The starting design is a nanobody directed at an MmcQ-like protein from Burkholderiaceae. All structures and binding effects here are computed, and none has been tested experimentally.

Target sequence: MVQKNDVVDDWRAFCLSMPAAIEDMPFGPEVLVYKVAGKVFALLAWQDEPPRMNLKCEPNLALSLRQEYPSVTGGYHMNKKHWNTVQLDGVIDEETIQDWVRASYDLVYLSLPKKIQQQMLSMTYEV

Starting nanobody: QVQLQESGGGLVQAGGSLRLSCAASGNKSGLWNAGWYRQAPGKEREFVAAINRSGTTIYADSVKGRFTISRDNAKNTVYLQMNSLKPEDTAVYYCASQRGQYWGQGTQVTVSS

Co-folded model of the target and the binder:
């Protein structure tokens, strides 16, 4: 039996469901990195117990989330102003974390040059 | 699964205007990307315009400057404002989501001379 972690597999699938998302392992297999147009929007440390995810977040909201949720801390090995770490321990409901993944993806996508966004859009709607 | 419903088509005189709407349902995330294609009788379906979640747009050369695509994320709806309509704009207009994977039923636009 391969590594049994349904929580991890569900989060991998969700991150890959973001438009044009790819999975990469630039630091080896212990951390899964999710990118759009070469920019990171999520990291998943799947071997940790519990697993954890790093997500980009607007700085003021990032501070507020850390105050509200014990399972949310400053981004581990990331710029703590713009990144949070979320423990995937079941305490925070799945839909809330999904919203945070979407928000992280949106921040990264909106930071892309308009020309790149147009190119991605053109590729999506090509015949 | 995403369900798309077009509306706003009809008969209009050349030089007139119409606004098409595309309402999406069946997806909590709403539309990420949305676009419009059209198909005239005897012709292949052609791209018209598309918009991404951030409001970035692209247009076919044949409609640039006359058509404007826009979106209302709160209503999960995409619009196509068609101005200065010409008889060659006569077609069935289809709303399409990501990569044209989901299509609406189409709405007829007829531009009379």
């Amino acid at each position: 039996m391969v590594q049994k972690n349904d929580v991890v597999d569900d989060w991998r699938a969700f991150c890959l469901s973001m438009p044009a998302a790819i999975e990469d392992m630039p630091f080896g297999p212990e951390v899964l990195v999710y990118k759009v147009a070469g920019k990171v929007f999520a990291l998943l440390a799947w071997q940790d117990e519990p697993p954890r995810m790093n997500l980009k977040c607007e700085p003021n909201l990032a501070l507020s989330l850390r105050q509200e949720y014990p399972s949310v801390t400053g981004g581990y090995h990331m710029n703590k102003k713009h990144w949070n770490t979320v423990q995937l321990d079941g305490v925070i409901d799945e839909e809330t974390i999904q919203d945070w993944v979407r928000a992280s993806y949106d921040l990264v996508y909106l930071s892309l040059p308009k020309k790149i966004q147009q190119q991605m859009l053109s590729m999506t709607y090509e015949v | 699964q995403v369900q798309l419903q077009e509306s706003g088509g009809g008969l209009v005189q050349a030089g007139g205007s119409l606004r098409l709407s595309c309402a999406a349902s069946g997806n909590k995330s709403g539309l990420w990307n949305a676009g419009w294609y059209r198909q005239a009788p005897g012709k292949e379906r052609e791209f018209v315009a598309a918009i991404n979640r951030s409001g970035t747009t692209i247009y076919a050369d044949s409609v640039k400057g006359r058509f404007t695509i826009s979106r209302d994320n709160a209503k999960n709806t995409v619009y196509l404002q068609m101005n200065s309509l010409k008889p060659e704009d006569t077609a069935v207009y289809y709303c399409a989501s990501q990569r044209g994977q989901y299509w609406g039923q189409g709405t007829q636009v007829t531009v009379s001379s």

Numbering runs sequentially along each chain, not by an antibody scheme. The nanobody sits on a largely helical surface. Its CDR1 places Trp32 against target Pro19, Tyr105, Asp106 and Tyr109, while CDR2 lies along target Gln117, Gln118 and Leu121. Binder Lys28 and Arg53 form salt bridges with target Glu95 and Asp106, respectively, and framework Tyr37 and Phe47 meet target Tyr125.

## Candidate 1: all three loops

The variant with Lys28 to Arg, Trp32 to Tyr, Ser54 to Ala and Arg99 to Lys has a tighter predicted grip on the target. In CDR1, Arg28 keeps the salt bridge to target Glu95 and adds Asp99, despite approaching the like-charged Arg102. The smaller Tyr32 trades target Asp106 and Tyr109 for Met18 and Arg102. In CDR2, Ala54 gives up a hydrogen bond to target Gln117, while in CDR3, Lys99 pairs with target Glu126. Better charge pairing may help, but no change is isolated. This becomes the parent sequence.

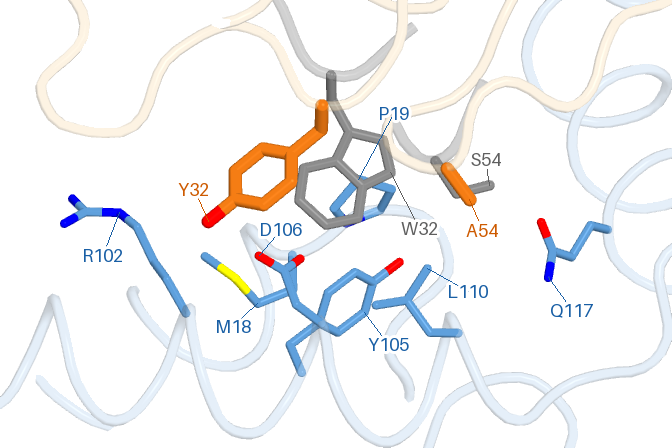
Trp32 to Tyr and Ser54 to Ala, with old side chains gray, new ones orange, and target residues including Met18, Tyr105 and Gln117 blue. Here and below, any dashes link polar atoms that lie close in one sampled model; a bond that most other predictions lack is treated as absent in the text.

## Candidate 2: CDR1 and CDR3

Placed in the parent sequence, Tyr32 to Arg, Ala34 to Pro and Lys99 to Gln are predicted to be highly unfavorable to binding. No reliable arrangement of the complex emerges. The changes remove the ring at 32, neutralize the partner of target Glu126, and put proline, which has no amide hydrogen, where the binder backbone bonds to target Tyr125. Any could be responsible.

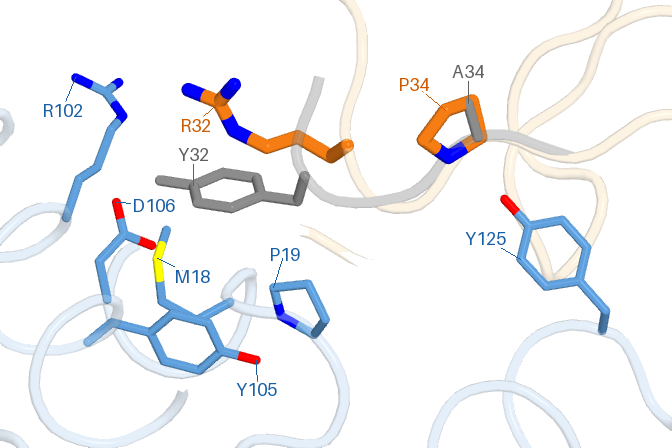
Tyr32 to Arg and Ala34 to Pro, overlaid on the parent's pose near target Pro19, Tyr105 and Tyr125.

## Candidate 3: positions 28, 52, 58 and 96

Modeled here are Arg28 to Trp, Asn52 to Asp, Ile58 to Thr and Ala96 to Asp, which appear to impair binding. Trp28 loses the salt bridges and finds no lasting partner. In CDR2, Asp52 keeps a hydrogen bond to target Tyr109 but not Gln117, and Thr58 trades some packing for a bond to target Ser122. Asp96 in CDR3 loses its backbone bond to target Tyr125, as do binder Gly35 and Ser97, suggesting that this residue is less securely held.

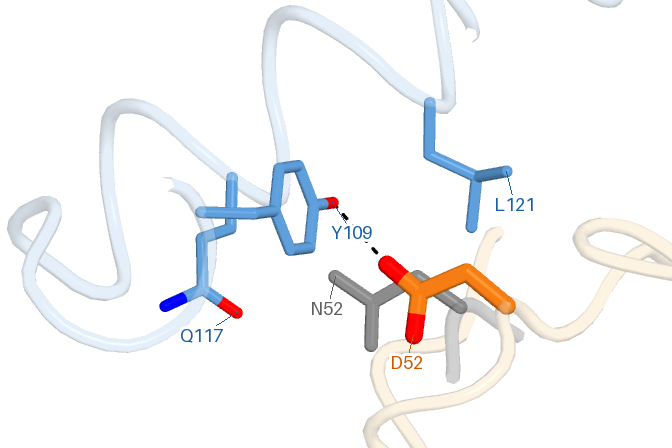
Asn52 to Asp beside target Tyr109, Gln117 and Leu121.

## Candidate 4: CDR1 and position 58

For Arg28 to Phe, Ser29 to Gly, Ala34 to Met and Ile58 to Met, the takeaway is that predicted binding deteriorates sharply. The model cannot place this binder with confidence. Phe28 cannot form salt bridges, Gly29 lacks the hydroxyl that bonded to target Arg102, and Met58 puts a longer chain by target Leu121. Their effects, and that of Met34, cannot be separated.

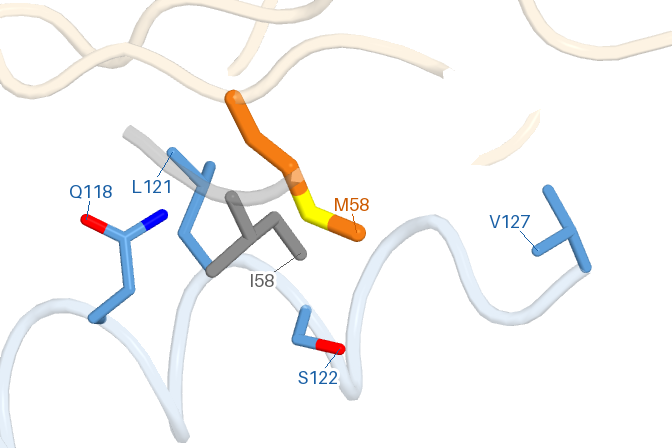
Ile58 to Met near target Gln118, Leu121, Ser122 and Val127.

## Candidate 5: positions 35, 52 and 56

With Gly35 to Leu, Asn52 to Leu and Thr56 to Ile, the modeled grip is far looser, and no dependable pose is found. Leu35 adds bulk where the binder backbone meets target Tyr125, and both CDR2 changes remove hydrogen bonding groups facing target Gln117. Crowding and lost polar contacts are both plausible causes.

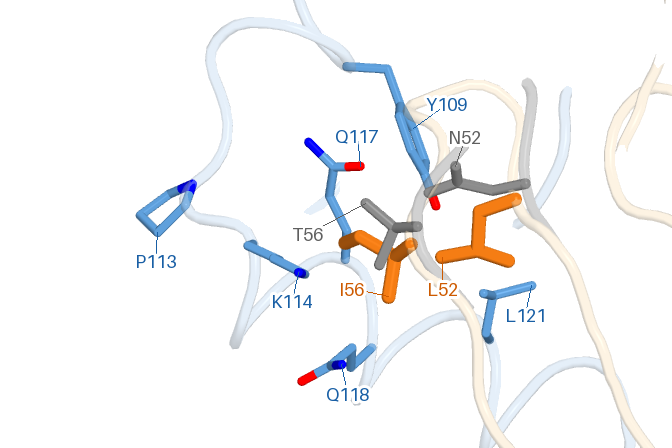
Asn52 to Leu and Thr56 to Ile, overlaid on the parent's pose near target Tyr109, Gln117 and Leu121.

## Candidate 6: position 56

Thr56 to Met seems, in the model, very unfavorable to binding, leaving the binder's placement uncertain. Threonine lies against target Gln117 and Gln118 and hydrogen bonds to the former. Methionine lacks that hydroxyl and is longer and unbranched, so it may fit this stretch of helix poorly.

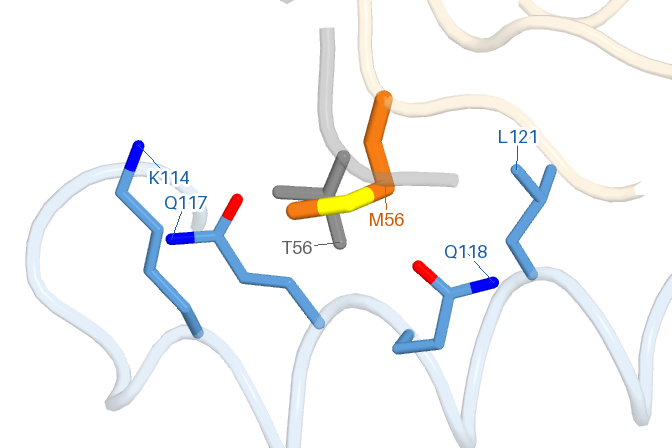
Thr56 to Met near target Lys114, Gln117, Gln118 and Leu121.

## Candidate 7: position 53

The change modeled is Arg53 to His in CDR2, and it appears to enhance binding. Histidine replaces the salt bridge to target Asp106 with a hydrogen bond and also rests against Arg102. A compact, mostly neutral ring may suit this mixed-charge patch better than another positive charge. Binder Ala54 now reaches target Asp106 and Tyr109, though binder Arg28 loses its salt bridges. This is the new parent sequence.

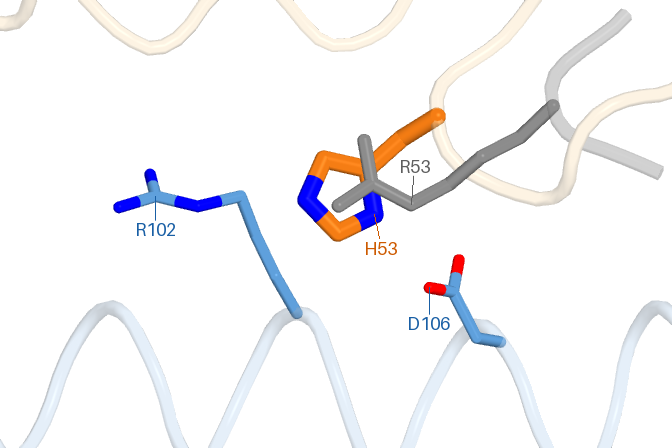
Arg53 to His beside target Arg102 and Asp106.

## Candidate 8: positions 29, 56 and 58

The takeaway for Ser29 to Asn, Thr56 to Val and Ile58 to Val is that computed binding deteriorates. Asn29 bonds to target Asp99, where serine had no stable partner. Both valines touch target Leu121, although Val56 cannot keep the hydrogen bond to Gln117. Binder Arg28 regains its salt bridges, but Tyr32 loses target Pro19 and Tyr105, so a shift in CDR1 may outweigh the gains.

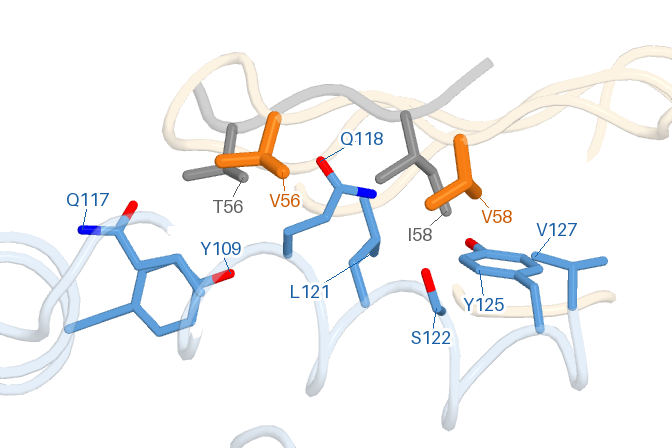
Ile58 to Val and Thr56 to Val near target Gln117, Gln118, Leu121 and Tyr125.

## Candidate 9: position 32 and CDR2

The variant carrying Tyr32 to Arg, Ile51 to Pro, Thr56 to Val and Thr57 to Pro has a much looser predicted grip, with no trustworthy pose. Arg32 removes the ring lying against target Met18, Pro19 and Tyr105. Binder Ile51 and Thr57 only graze the target, but prolines there could distort the strands supporting CDR2.

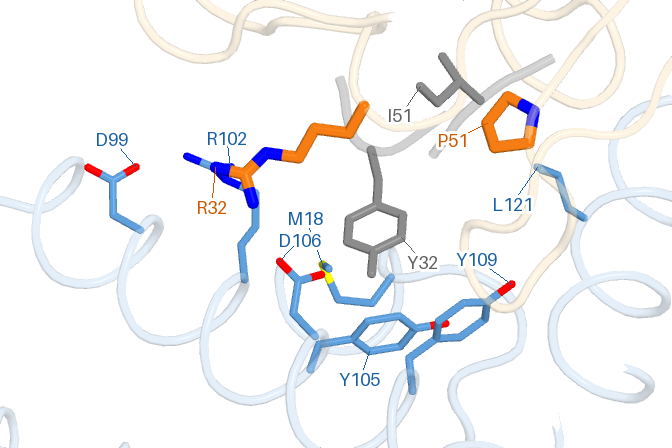
Tyr32 to Arg and Ile51 to Pro, overlaid on the parent's pose near target Tyr105, Asp106 and Leu121.

## Candidate 10: positions 34, 56 and 58

In the parent sequence, Ala34 to Met, Thr56 to Val and Ile58 to Val are predicted to favor binding. Val56, similar in shape to threonine but nonpolar, trades the target's glutamines for Tyr109 and Leu121. Val58 keeps only Leu121. Met34 retains the backbone bond to target Tyr125, and binder Asn33 regains its own.

The same valines appear in candidate 8, so the difference lies in having Met34, avoiding Asn29, or both. Val56 also shows that the hydroxyl at 56 is dispensable in this setting, suggesting that methionine's trouble there is its shape. This becomes the parent sequence.

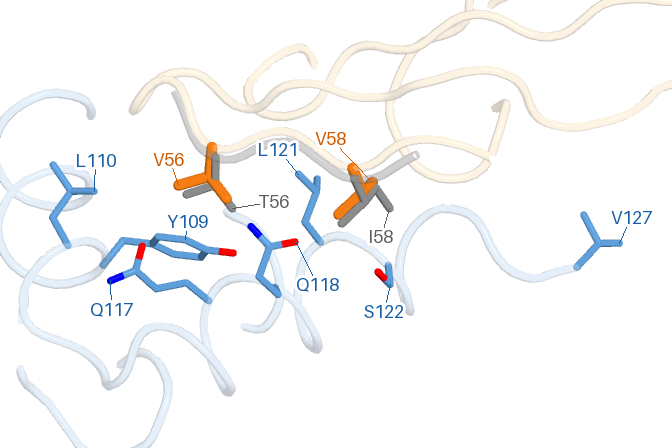
Thr56 to Val and Ile58 to Val near target Tyr109, Gln118 and Leu121.

## Candidate 11: position 51

Modeled next is Ile51 to Trp, which appears to impair binding severely and yields no credible placement. Isoleucine only brushes target Leu121, so lost contact explains little. This position usually faces into the nanobody, where a large indole could disturb CDR2.

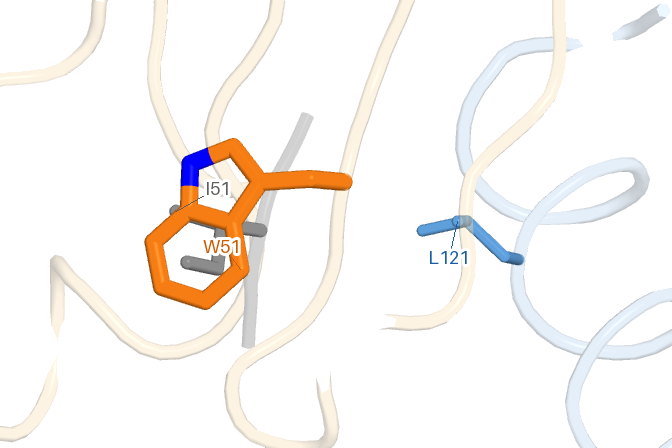
Ile51 to Trp near target Leu121.

## Candidate 12: positions 32, 52 and 58

For Tyr32 to Pro, Asn52 to Asp and Val58 to Ser, expected binding deteriorates greatly, and the pose is unresolved. Pro32 removes aromatic packing and a hydrogen bond to target Asp106. Asp52 and Ser58 put charge and polarity near the hydrophobic target Leu121. Each could contribute.

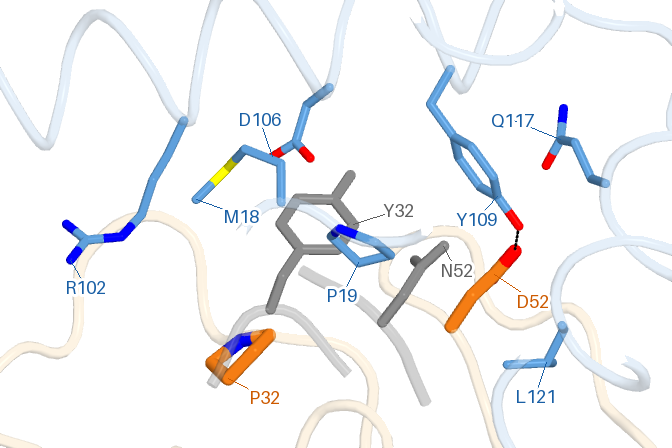
Tyr32 to Pro and Asn52 to Asp near target Pro19, Asp106, Tyr109 and Leu121.

## Candidate 13: CDR1 and CDR2

With Gly30 to Ala, Met34 to Ala, His53 to Trp and Val58 to Ile, the computed grip is far looser. Ala30 makes no lasting contact, Ala34 keeps the backbone bond to target Tyr125, and Ile58 recovers target Gln118 and Ser122. Trp53 still bonds to target Asp106 and spreads onto Pro19, Tyr105 and Tyr109. It may crowd binder Tyr32, which loses target Met18, but the contacts do not explain so large a drop.

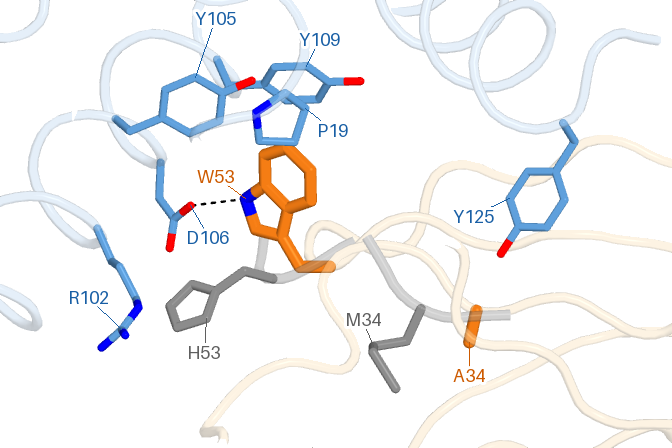
His53 to Trp and Met34 to Ala near target Pro19, Tyr105, Asp106 and Tyr125.

## Candidate 14: positions 30, 57 and 99

Gly30 to Asp, Thr57 to Val and Lys99 to Asn together seem inconsequential for predicted binding. Asp30 finds no steady partner, and Val57 preserves the bond to target Gln118, which uses the binder's backbone. Asn99 adds a hydrogen bond to the backbone of target Thr124, perhaps offsetting binder Asn33's lost bonds to Thr124 and Tyr125. The parent sequence stays.

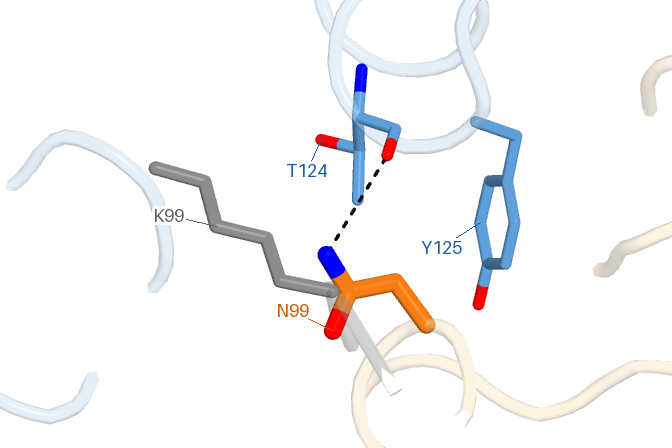
Lys99 to Asn beside target Thr124 and Tyr125.

## Candidate 15: position 52

The modeled change is Asn52 to Val, and it appears to impair binding. Asparagine only skims target Tyr109 and Leu121, whereas valine sits against Leu121. Binder Asn33 again loses its hydrogen bonds, though candidate 14 tolerates that. The amide at 52 may instead help shape CDR2.

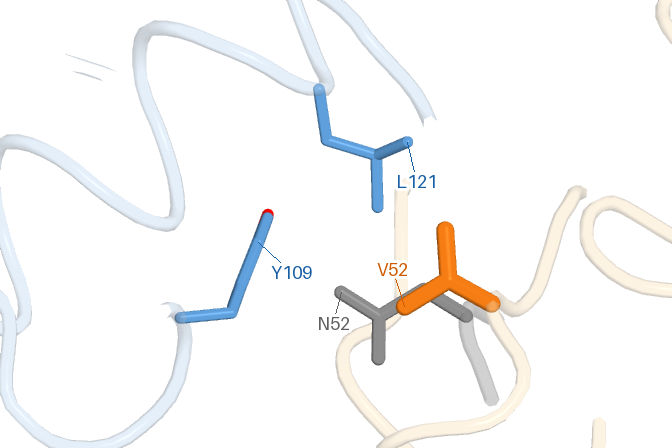
Asn52 to Val near target Tyr109 and Leu121.

## Candidate 16: position 97

The takeaway for Ser97 to Tyr in CDR3 is that predicted binding deteriorates. Serine lies at the edge of target Tyr125, and tyrosine makes no persistent contact. Binder Asn52 gains hydrogen bonds while Asn33 loses them, so the cost of the added bulk is probably indirect.

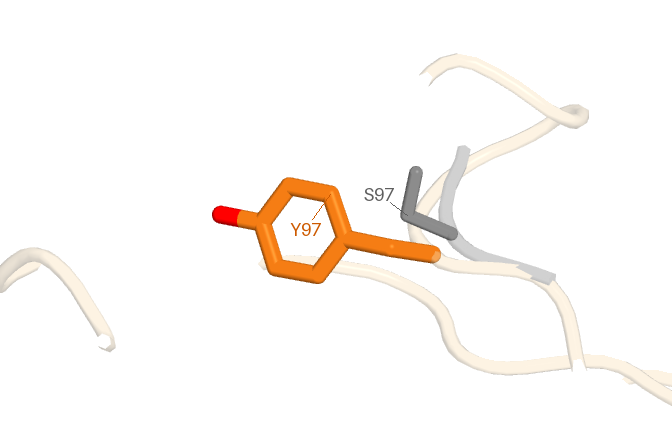
Ser97 to Tyr, with the parent overlaid on the new pose and no target residue close enough to draw.

## What the predictions favor

Candidate 10 is the best design overall, with a confidently modeled interface and far better predicted binding than the start. It carries Arg28, Tyr32, Met34, His53, Ala54, Val56, Val58 and Lys99.

Final nanobody: QVQLQESGGGLVQAGGSLRLSCAASGNRSGLYNMGWYRQAPGKEREFVAAINHAGVTVYADSVKGRFTISRDNAKNTVYLQMNSLKPEDTAVYYCASQKGQYWGQGTQVTVSS

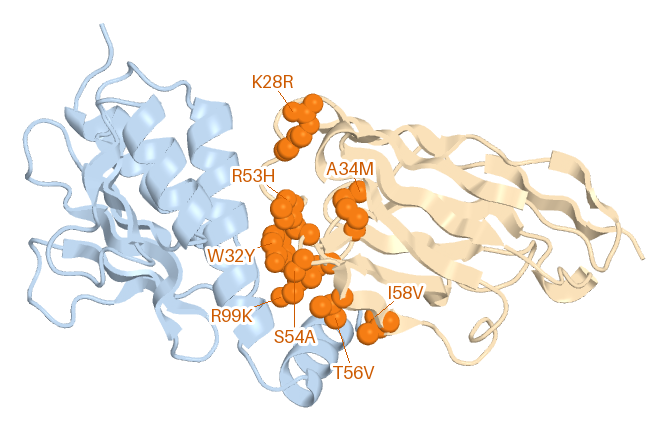
The final complex, with the target pale blue, the binder pale orange and side chains that differ from the start as orange spheres.

The predictions favor a binder that encloses target Tyr125, using backbone hydrogen bonds from positions 33 to 35 and packing from Tyr37, Phe47 and Ala50. Target Leu121 and Tyr109 suit compact nonpolar side chains, such as the valines at 56 and 58, though these help only as part of a combination with Met34. The patch around target Pro19, Tyr105 and Asp106 suits an aromatic residue at 32 and a small hydrogen bonding ring at 53, where histidine is the one gain isolated to a single change. The salt bridges from position 28 appear dispensable.

The models disfavor Trp51, Val52, Met56 and Tyr97 individually. Prolines in CDR1 or CDR2, bulk at 35 and loss of the ring at 32 also look risky, although each is tested only alongside other changes.